A leucine in a loop, surrounded by acidic side chains, marks the binding site on threonine-phosphate decarboxylase from Tumebacillus. Beside it runs a helix bearing small residues, an arginine and a glutamate. All structures here are computed, and each change in binding reflects how a structure prediction model rates the variant's interface, not a measurement.

Target: MARHGGNLQAASELYGLPCEQFLDFSANINPFGPPSSVLQAILHGVESVVHYPDPDASDLHQALAEKAGLPASHVLAGNGAAELLFAIFHALKPQRVGLLQPCFAEYAEAAKDAELVSVWARAEEDFLPAKPELLAVCRQVDVFVIASPNNPNGRVVPLEWLAEMADVLASRGAWLVVDEAFVDFLLDQESLHRANVILLRSLTKFYAIPGLRLGYLLAEPELVERVKRELPPWSVNVLAQLAGKAGLQDTAFATRILAWLAEERPFLAESLKELGATVYSGEVNFILFHVPLPDLAERLGRRGILIRSCADYPGLGEGFYRVAVRMRAENLQLLQVMKEEIACHTFS

Starting minibinder: HDDDDDSFRDFAREALRLLAAILDRADDDDDDDDDDQDADNKDADFFLKKIRKFVRAFRKARRNGENNEEPFKDAFQELRSEILSRLAKDKSS

Folding the sequences together gives this model.
């Protein structure tokens, strides 16, 4: 099974169902699909693929800078946030890297040449990390990578904790990388700006364009230039540049996503609790939960519903699952099938 | 620990629901006129900025130990009334 959600072809082969029969809760993509503004920008620009893109992606960088309220010198777009994550590690070459676990597997892959020093957030504490442990690791590492909101639980790290971590790291010439891939799903987030802080962001989840591979980072210009030297030329394709600009300008779409999430996430979280799941606190468009049924993901897959088993996350085990928040009708289908499978296990 | 955050979430949810209703009615138009999309984005930008400012002010006040909700209830009613007024104009046109 793939270590990332959203692999419909692998699911089709495993469960013997056509790809189009699956409801996919395993990828954290907004359920509305790309807005018409984004689709029209792609359609209007499709013939531009015969030319190399603007190597500086100037229009896209200007749009990103305007969204962030920063000069364009503080922005660097990339071929997905994954390209930028690896470029950060090539630029900084840390020997010791701090992580808050459980977290996205790619941080450890990007840091494969470094010693990992982990802080563990635990289920019995609702995955709330201990600030003293975070600060203790900041005294030992060259880079700390922390996600806020975090995958898989959706927890947001308080801004003042990030500021303290950044200040400890700065006193040692070290860096903080804050993965903000899901920040657009937050209504009230403020982001930390420091000379030693890189904010890593994605356009793929919120705008439902994962196939275009589009991310960006925010940092002070000196750090931006250092990471930029690790990128290949033309890293952002022409369609991604056009789609990103169009999506960033579509505030009506952003409003629709935020309104849907404000209604639908509480509904799904409470409904999961009513089925007997332990639901962990979090924000944004996914929910981490526990059910003492270690084959739940397989049971749902055989019924055409894909969820993310989180047993492979360090610090998690069997019975931990993540679902994306989707449209009400899809969420009700998930809940009904889960109810049946949980009841079947209980009475078997 | 952060039980006070629940009341602002209710305010924000209501404001977002009303704003989304304005935008959904605009989408019922059967054209792809760029001017109509620009007007919808201007409305969304205007009200979403106000909603975000309201939420940030509320949370900042709570962190600073200010527990009196009455000024924020007044500010929310003003915002809600403005959104409802905009929604009523869409119905009449």
């Amino acid at each position: 099974m793939a270590r990332h959600g959203g692999n419909l072809q692998a699911a089709s082969e495993l469960y013997g169902l056509p790809c189009e029969q699956f409801l996919d809760f395993s990828a954290n993509i907004n359920p509305f699909g790309p807005p018409s503004s984004v689709l029209q920008a792609i359609l209007h620009g499709v013939e531009s693929v015969v030319h190399y893109p603007d190597p500086d992606a100037s229009d896209l960088h200007q749009a990103l800078a305007e969204k962030a309220g920063l000069p364009a010198s503080h922005v660097l777009a990339g071929n997905g946030a994954a390209e930028l994550l690896f470029a950060i590690f090539h630029a900084l070459k840390p020997q010791r890297v701090g992580l808050l676990q459980p977290c996205f597997a790619e941080y450890a892959e990007a840091a494969k040449d470094a010693e990992l020093v982990s802080v563990w957030a635990r289920a019995e504490e609702d995955f709330l990390p201990a600030k003293p442990e975070l600060l203790a690791v900041c005294r030992q590492v060259d880079v700390f990578v922390i996600a806020s909101p975090n995958n898989p639980n959706g927890r947001v790290v308080p801004l003042e904790w990030l500021a303290e971590m950044a200040d400890v790291l700065a006193s040692r010439g070290a860096w903080l990388v804050v993965d903000e891939a899901f920040v657009d799903f937050l209504l009230d987030q403020e982001s930390l700006h420091r000379a030693n802080v890189i904010l890593l962001r994605s356009l793929t989840k919120f705008y439902a364009i994962p196939g275009l591979r589009l991310g960006y980072l925010l940092a002070e210009p000196e750090l931006v230039e250092r990471v930029k030297r690790e990128l290949p030329p033309w890293s952002v394709n022409v369609l991604a540049q056009l789609a990103g600009k169009a999506g960033l300008q579509d505030t009506a779409f952003a409003t629709r996503i935020l309104a849907w999430l404000a209604e639908e996430r509480p509904f799904l979280a409470e409904s999961l609790k009513e089925l007997g799941a332990t639901v962990y606190s979090g924000e944004v468009n996914f929910i981490l939960f526990h059910v003492p049924l270690p084959d739940l993901a397989e049971r749902l897959g055989r019924r055409g519903i894909l969820i993310r088993s989180c047993a492979d996350y360090p610090g998690l085990g069997e019975g931990f699952y993540r679902v994306a928040v989707r449209m009400r009708a899809e969420n009700l289908q998930l809940l009904q099938v889960m109810k049946e499978e949980i009841a079947c296990h209980t009475f078997s | 620990h952060d039980d006070d955050d629940d009341s602002f979430r209710d305010f924000a949810r209501e404001a977002l629901r009303l704003l989304a209703a304005i935008l959904d009615r605009a989408d019922d138009d059967d054209d792809d006129d760029d001017d109509d999309q620009d007007a919808d984005n201007k409305d969304a930008d205007f009200f979403l900025k106000k909603i975000r400012k309201f939420v940030r002010a509320f949370r900042k006040a709570r962190r600073n130990g200010e527990n009196n909700e009455e000024p924020f209830k007044d500010a929310f009613q003003e915002l809600r009334s403005e959104i409802l007024s905009r929604l009523a104009k869409d119905k009449s046109s």

The binder meets the site with two helices. Residues numbered up to 93 below are the binder's, and all higher numbers, including the loop's Leu187, are the target's. Each mutant is compared with the parent sequence, the best design so far.

## Mutant 1

Leucine 48 to phenylalanine alters a second-helix residue that packs against Leu258. The mutant is predicted to bind far more weakly. No reliable bound arrangement emerges, suggesting that the ring fits poorly where a branched side chain sat.

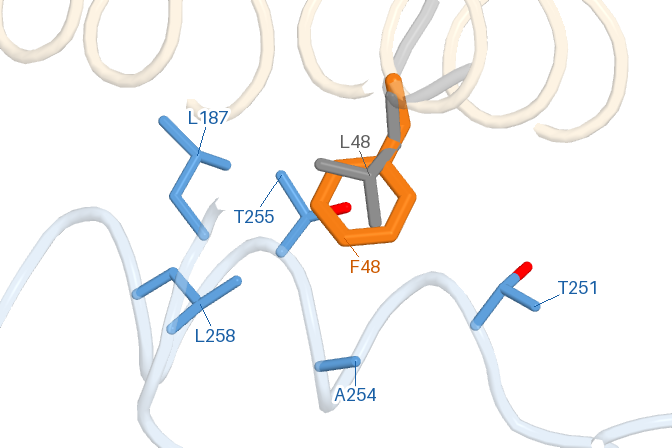
Leucine 48 to phenylalanine near Thr255 and Leu258, with the old side chain gray, the new one orange and target residues blue. In every panel, a dashed line is a polar contact in that particular model; the text goes by what most predictions agree on, which may be fewer bonds.

## Mutant 2

On the first helix, leucine 19 to phenylalanine replaces a side chain resting on Thr255. This edit is predicted to destabilize the complex severely. The binder cannot be placed confidently, perhaps because the target helix leaves little room for a rigid ring.

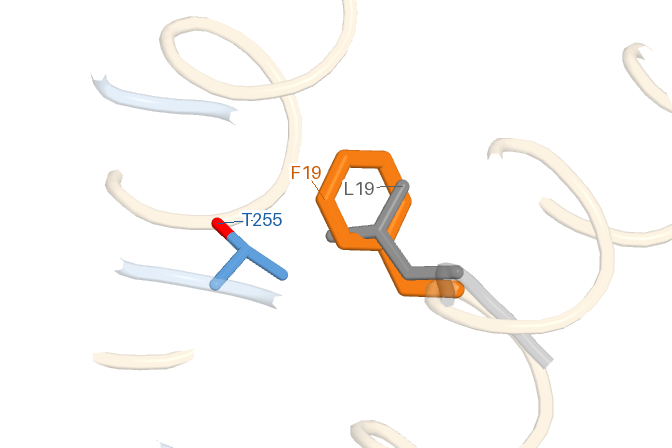
Leucine 19 to phenylalanine beside Thr255.

## Mutant 3

Arginine 9 to lysine, leucine 16 to glycine and aspartate 27 to serine come together. Arg9 pairs with Glu283, Leu16 packs on Leu258 and Ala259, and Asp27 pairs with Arg256. Predicted binding is much weaker, with no dependable docking. Glycine removes a nonpolar surface and tends to loosen helices, but any of the edits may contribute.

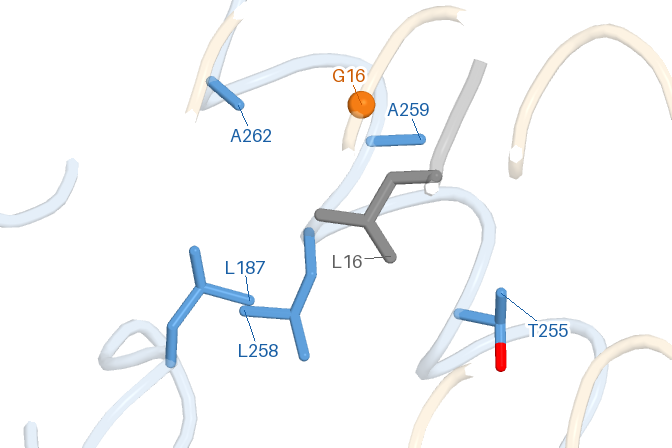
Leucine 16 to glycine near Leu258 and Ala259.

## Mutant 4

The edits are glutamine 37 to asparagine, alanine 44 to threonine and arginine 56 to asparagine. Gln37 has no lasting target contact, Ala44 lies against Thr251 and Ala252, and Arg56 grazes Gln189 and Glu190. The mutant is predicted to bind more weakly. Asn37 stays uninvolved and Asn56 marginal, while Thr44 loses the alanine's packing and Asn41 loosens its hold. Threonine may be too bulky there, though its effect is not isolated.

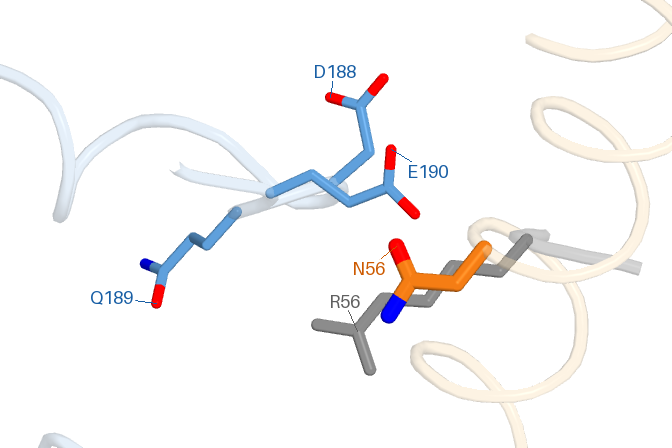
Arginine 56 to asparagine beside Asp188, Gln189 and Glu190.

## Mutant 5

Aspartate 24 to asparagine neutralizes a side chain that forms a salt bridge with Arg256. Predicted binding is essentially unchanged, and the parent sequence stays. Asn24 hydrogen-bonds to the same arginine, so a neutral polar partner appears sufficient.

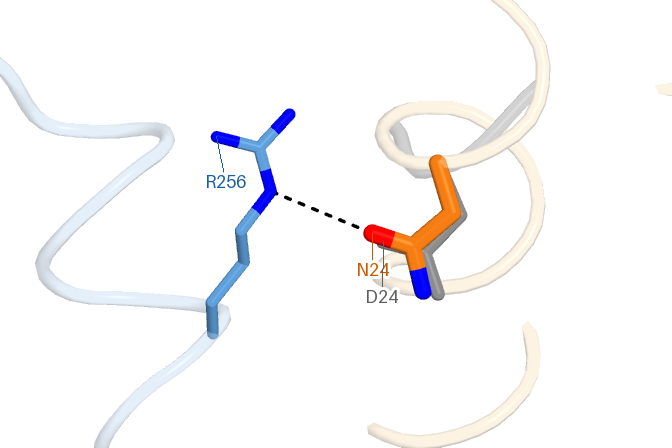
Aspartate 24 to asparagine facing Arg256.

## Mutant 6

This mutant combines alanine 20 to serine, leucine 23 to proline and arginine 52 to histidine. Ala20 brushes Ala259, and Leu23 covers Ala252 and Thr255. Arg52 lies along Leu187 and hydrogen-bonds to the backbone of Leu186 and Leu187. The combination is predicted to destabilize the complex greatly, leaving its geometry uncertain. Proline could break the first helix, and histidine may be too short to reach the loop.

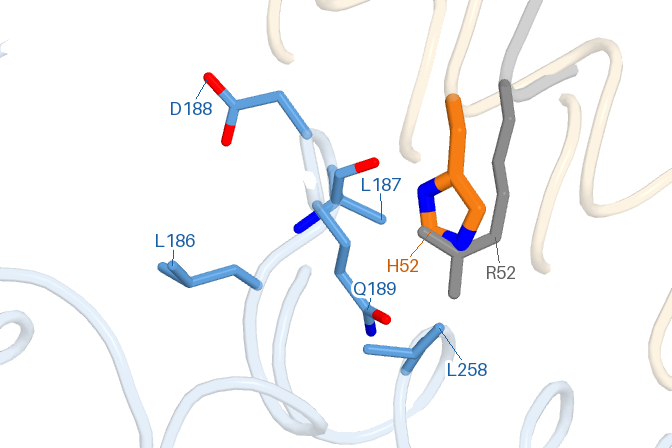
Arginine 52 to histidine near Leu186 and Leu187.

## Mutant 7

Asparagine 41 to glutamine lengthens a residue that touches Asp250 and hydrogen-bonds to the backbone of Thr251 and Ala252. The mutant is predicted to bind about as tightly as the parent sequence and is not kept. Gln41 retains these contacts and adds a hydrogen bond to Asp250, while Arg63 pairs with Glu190. Exposed polar contacts may gain little over contact with water.

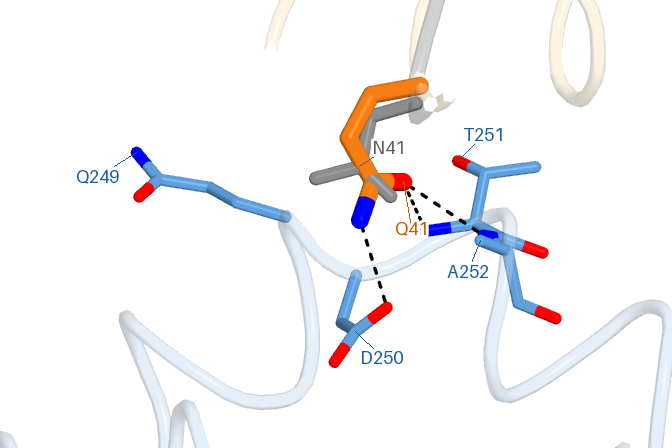
Asparagine 41 to glutamine beside Asp250, Thr251 and Ala252.

## Mutant 8

Isoleucine 51 to leucine, arginine 56 to lysine and arginine 59 to lysine all fall on the second helix. Ile51 packs on Leu187, Arg56 skims Gln189 and Glu190, and Arg59 forms a salt bridge with Asp188. This mutant is predicted to bind more tightly and becomes the parent sequence.

Leu51 and Lys59 preserve their predecessors' contacts, and Lys56 stays peripheral. Elsewhere, Leu23 reaches Arg256, Leu48 reaches Thr255 and Arg63 pairs with Glu190, while Asn41 lets go. The helices may seat better overall, but no single edit can be credited.

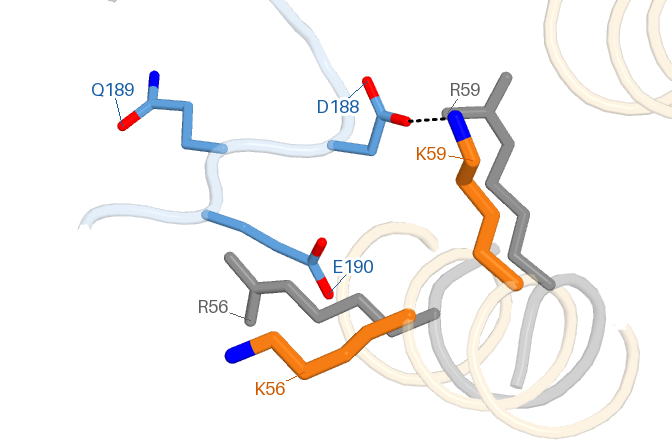
Arginine 59 to lysine and arginine 56 to lysine near Asp188, Gln189 and Glu190.

## Mutant 9

Aspartate 45 to tyrosine puts a large ring in place of an acid that rests on Thr251. The edit is predicted to destabilize the complex. Tyr45 still packs on Thr251, so the contacts do not explain the loss.

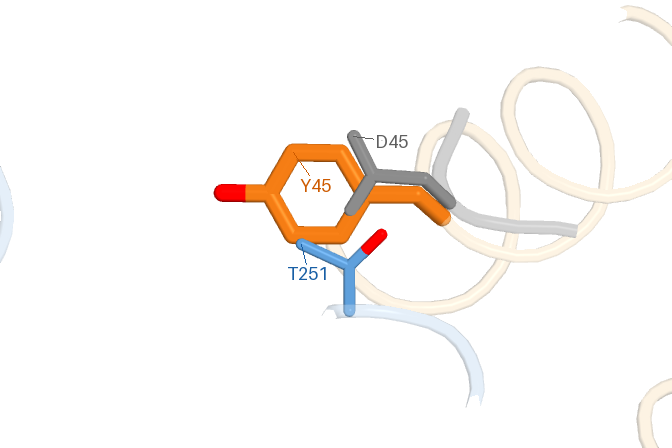
Aspartate 45 to tyrosine beside Thr251.

## Mutant 10

Arginine 9 to asparagine, leucine 19 to alanine and arginine 52 to lysine change the residues contacting Glu283, Thr255 and the Leu186–Leu187 backbone, respectively. Much weaker binding is predicted, and the binder finds no convincing position. Each edit plausibly costs something: a charge, nonpolar packing, or arginine's broad hydrogen-bonding tip.

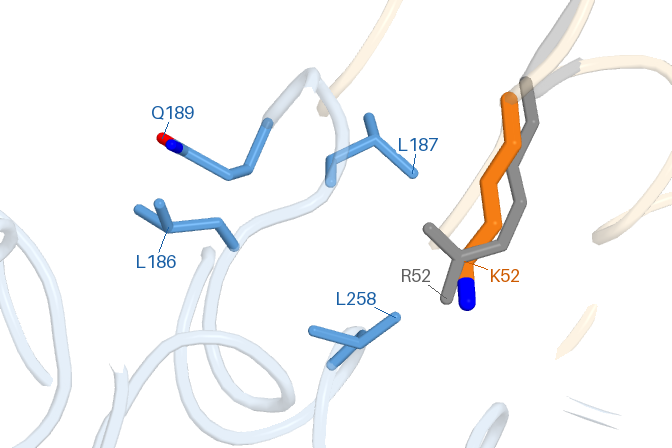
Arginine 52 to lysine near Leu186 and Leu187.

## Mutant 11

Lysine 59 to proline replaces a helical residue that packs and pairs with Asp188. The mutant is predicted to bind far more weakly. Pro59 makes no steady contact, Arg52 loses its bond to Leu186, and Arg63 parts from Glu190. These wider losses suggest that proline distorts the helix as well as removing a charge.

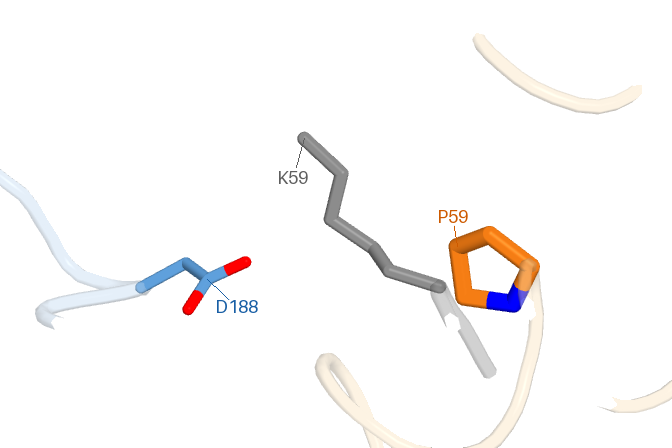
Lysine 59 to proline beside Asp188.

## Mutant 12

Here phenylalanine 8 to glutamine joins leucine 23 to asparagine and arginine 52 to lysine. Phe8 has no regular target partner, Leu23 spans Ala252, Thr255 and Arg256, and Arg52 grips the loop backbone. The edits are predicted to destabilize the complex sharply, and no trustworthy binding mode remains. Asparagine probably replaces leucine's packing poorly, although Lys52 or a disturbed binder core could also be responsible.

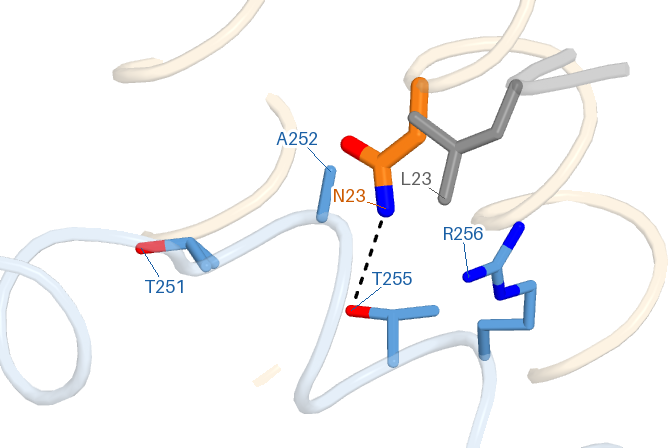
Leucine 23 to asparagine near Ala252, Thr255 and Arg256.

## Mutant 13

Arginine 13 to asparagine shortens a first-helix side chain lying across Ala262 and Glu263. The prediction is weaker binding. Asn13 touches only Ala262, suggesting that arginine's reach and positive charge suit this spot beside a glutamate.

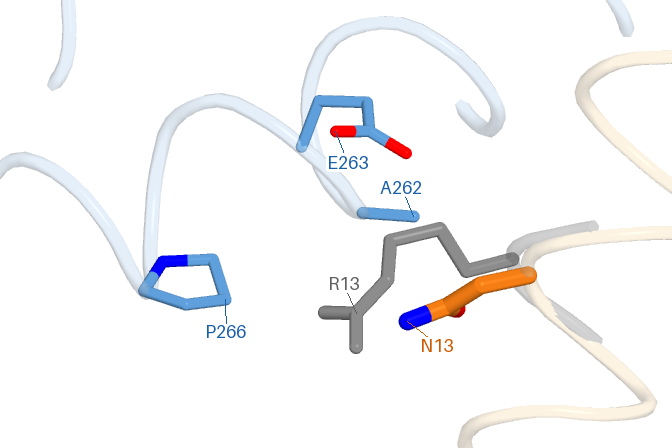
Arginine 13 to asparagine near Ala262 and Glu263.

## Mutant 14

Lysine 56 to isoleucine makes a residue that only grazes Glu190 nonpolar. The edit is predicted to stabilize the complex and enters the parent sequence. Ile56 packs against Asp188 and Glu190. Even acidic residues have carbon surfaces, and the branched side chain apparently covers them better than flexible lysine does.

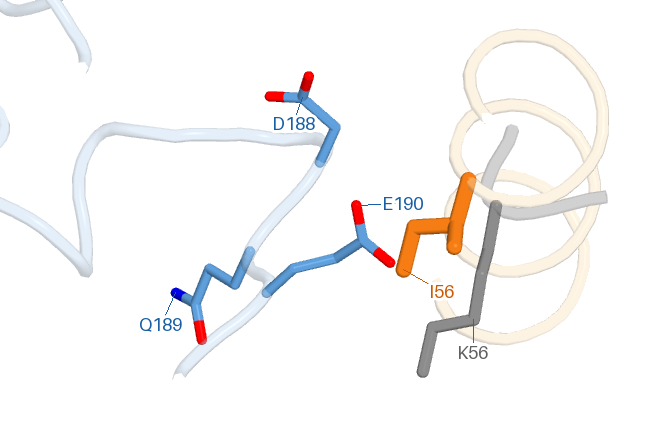
Lysine 56 to isoleucine beside Asp188 and Glu190.

## Mutant 15

The edits are arginine 13 to leucine, lysine 60 to arginine and arginine 63 to alanine. Arg13 packs on Ala262 and Glu263 and here hydrogen-bonds to the Ala262 backbone. Lys60 brushes Glu190, and Arg63 forms salt bridges with Glu160 and Glu190. The mutant is predicted to bind much more weakly.

Leu13 keeps the packing without the hydrogen bond, and Arg60 pairs with Glu190, but Ala63 makes no steady contact. The Arg9–Glu283 and Leu23–Arg256 contacts also lapse. Removing positive charges from an acidic site is a likely cause, though the edits cannot be separated.

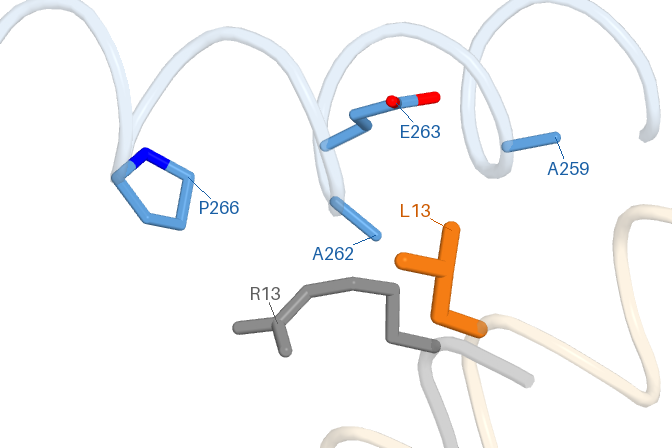
Arginine 13 to leucine near Ala262 and Glu263.

## Mutant 16

Alanine 12 to isoleucine, alanine 20 to valine and aspartate 45 to histidine are made together. Ala12 just reaches Leu187, Ala20 skims Arg256 and Ala259, and Asp45 rests on Thr251. This mutant is predicted to bind more tightly, and its edits are kept.

Ile12 packs on Leu187, Val20 remains a light contact, and His45 stays on Thr251. Lys59 takes over Glu283 from Arg9. Fuller coverage of Leu187 is a plausible reason, but it is not tested alone.

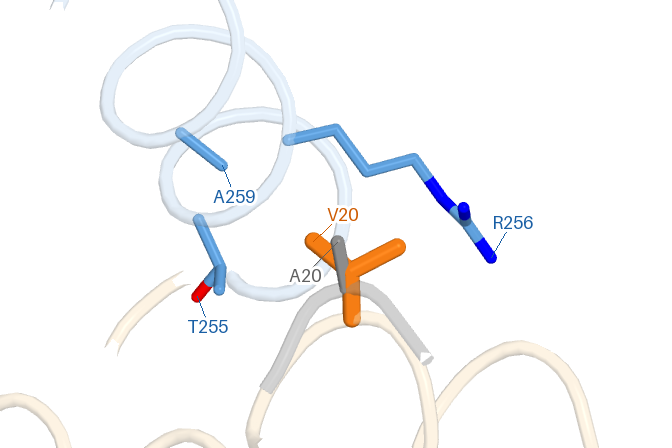
Alanine 20 to valine near Thr255, Arg256 and Ala259.

## The resulting design

Mutant 16 is the best overall, with a confidently modelled interface, and is predicted to bind far more tightly than the start. It carries Ile12, Val20, His45, Leu51, Ile56 and Lys59.

Final sequence: HDDDDDSFRDFIREALRLLVAILDRADDDDDDDDDDQDADNKDAHFFLKKLRKFVIAFKKARRNGENNEEPFKDAFQELRSEILSRLAKDKSS

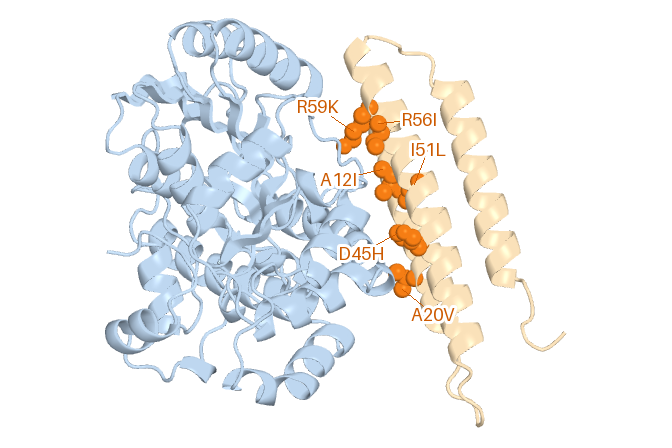
The final complex, with the target pale blue, the binder pale orange and side chains differing from the start as orange spheres.

## What the predictions favor

The predictions favor an aliphatic center. Binder Ile12, Leu51 and Val55 surround target Leu187, while Leu16, Leu19, Leu23 and Leu48 cover the target helix from Ala252 to Ala259. Isoleucine at position 56 extends the packing onto Asp188 and Glu190.

Around this center, long basic side chains suit the acidic rim: Arg13 and Arg17 by Glu263, Lys59 by Asp188 and Glu283, and Lys60 and Arg63 by Glu190, with Arg63 also reaching Glu160. Arg52 holds the loop backbone and seems worth keeping, although it is never changed alone. Position 24 accepts aspartate or asparagine opposite Arg256.

The predictions argue against phenylalanine at 19 or 48, tyrosine at 45, asparagine at 13 and proline in the contacting helices. Less directly, they also disfavor making the central leucines small or polar.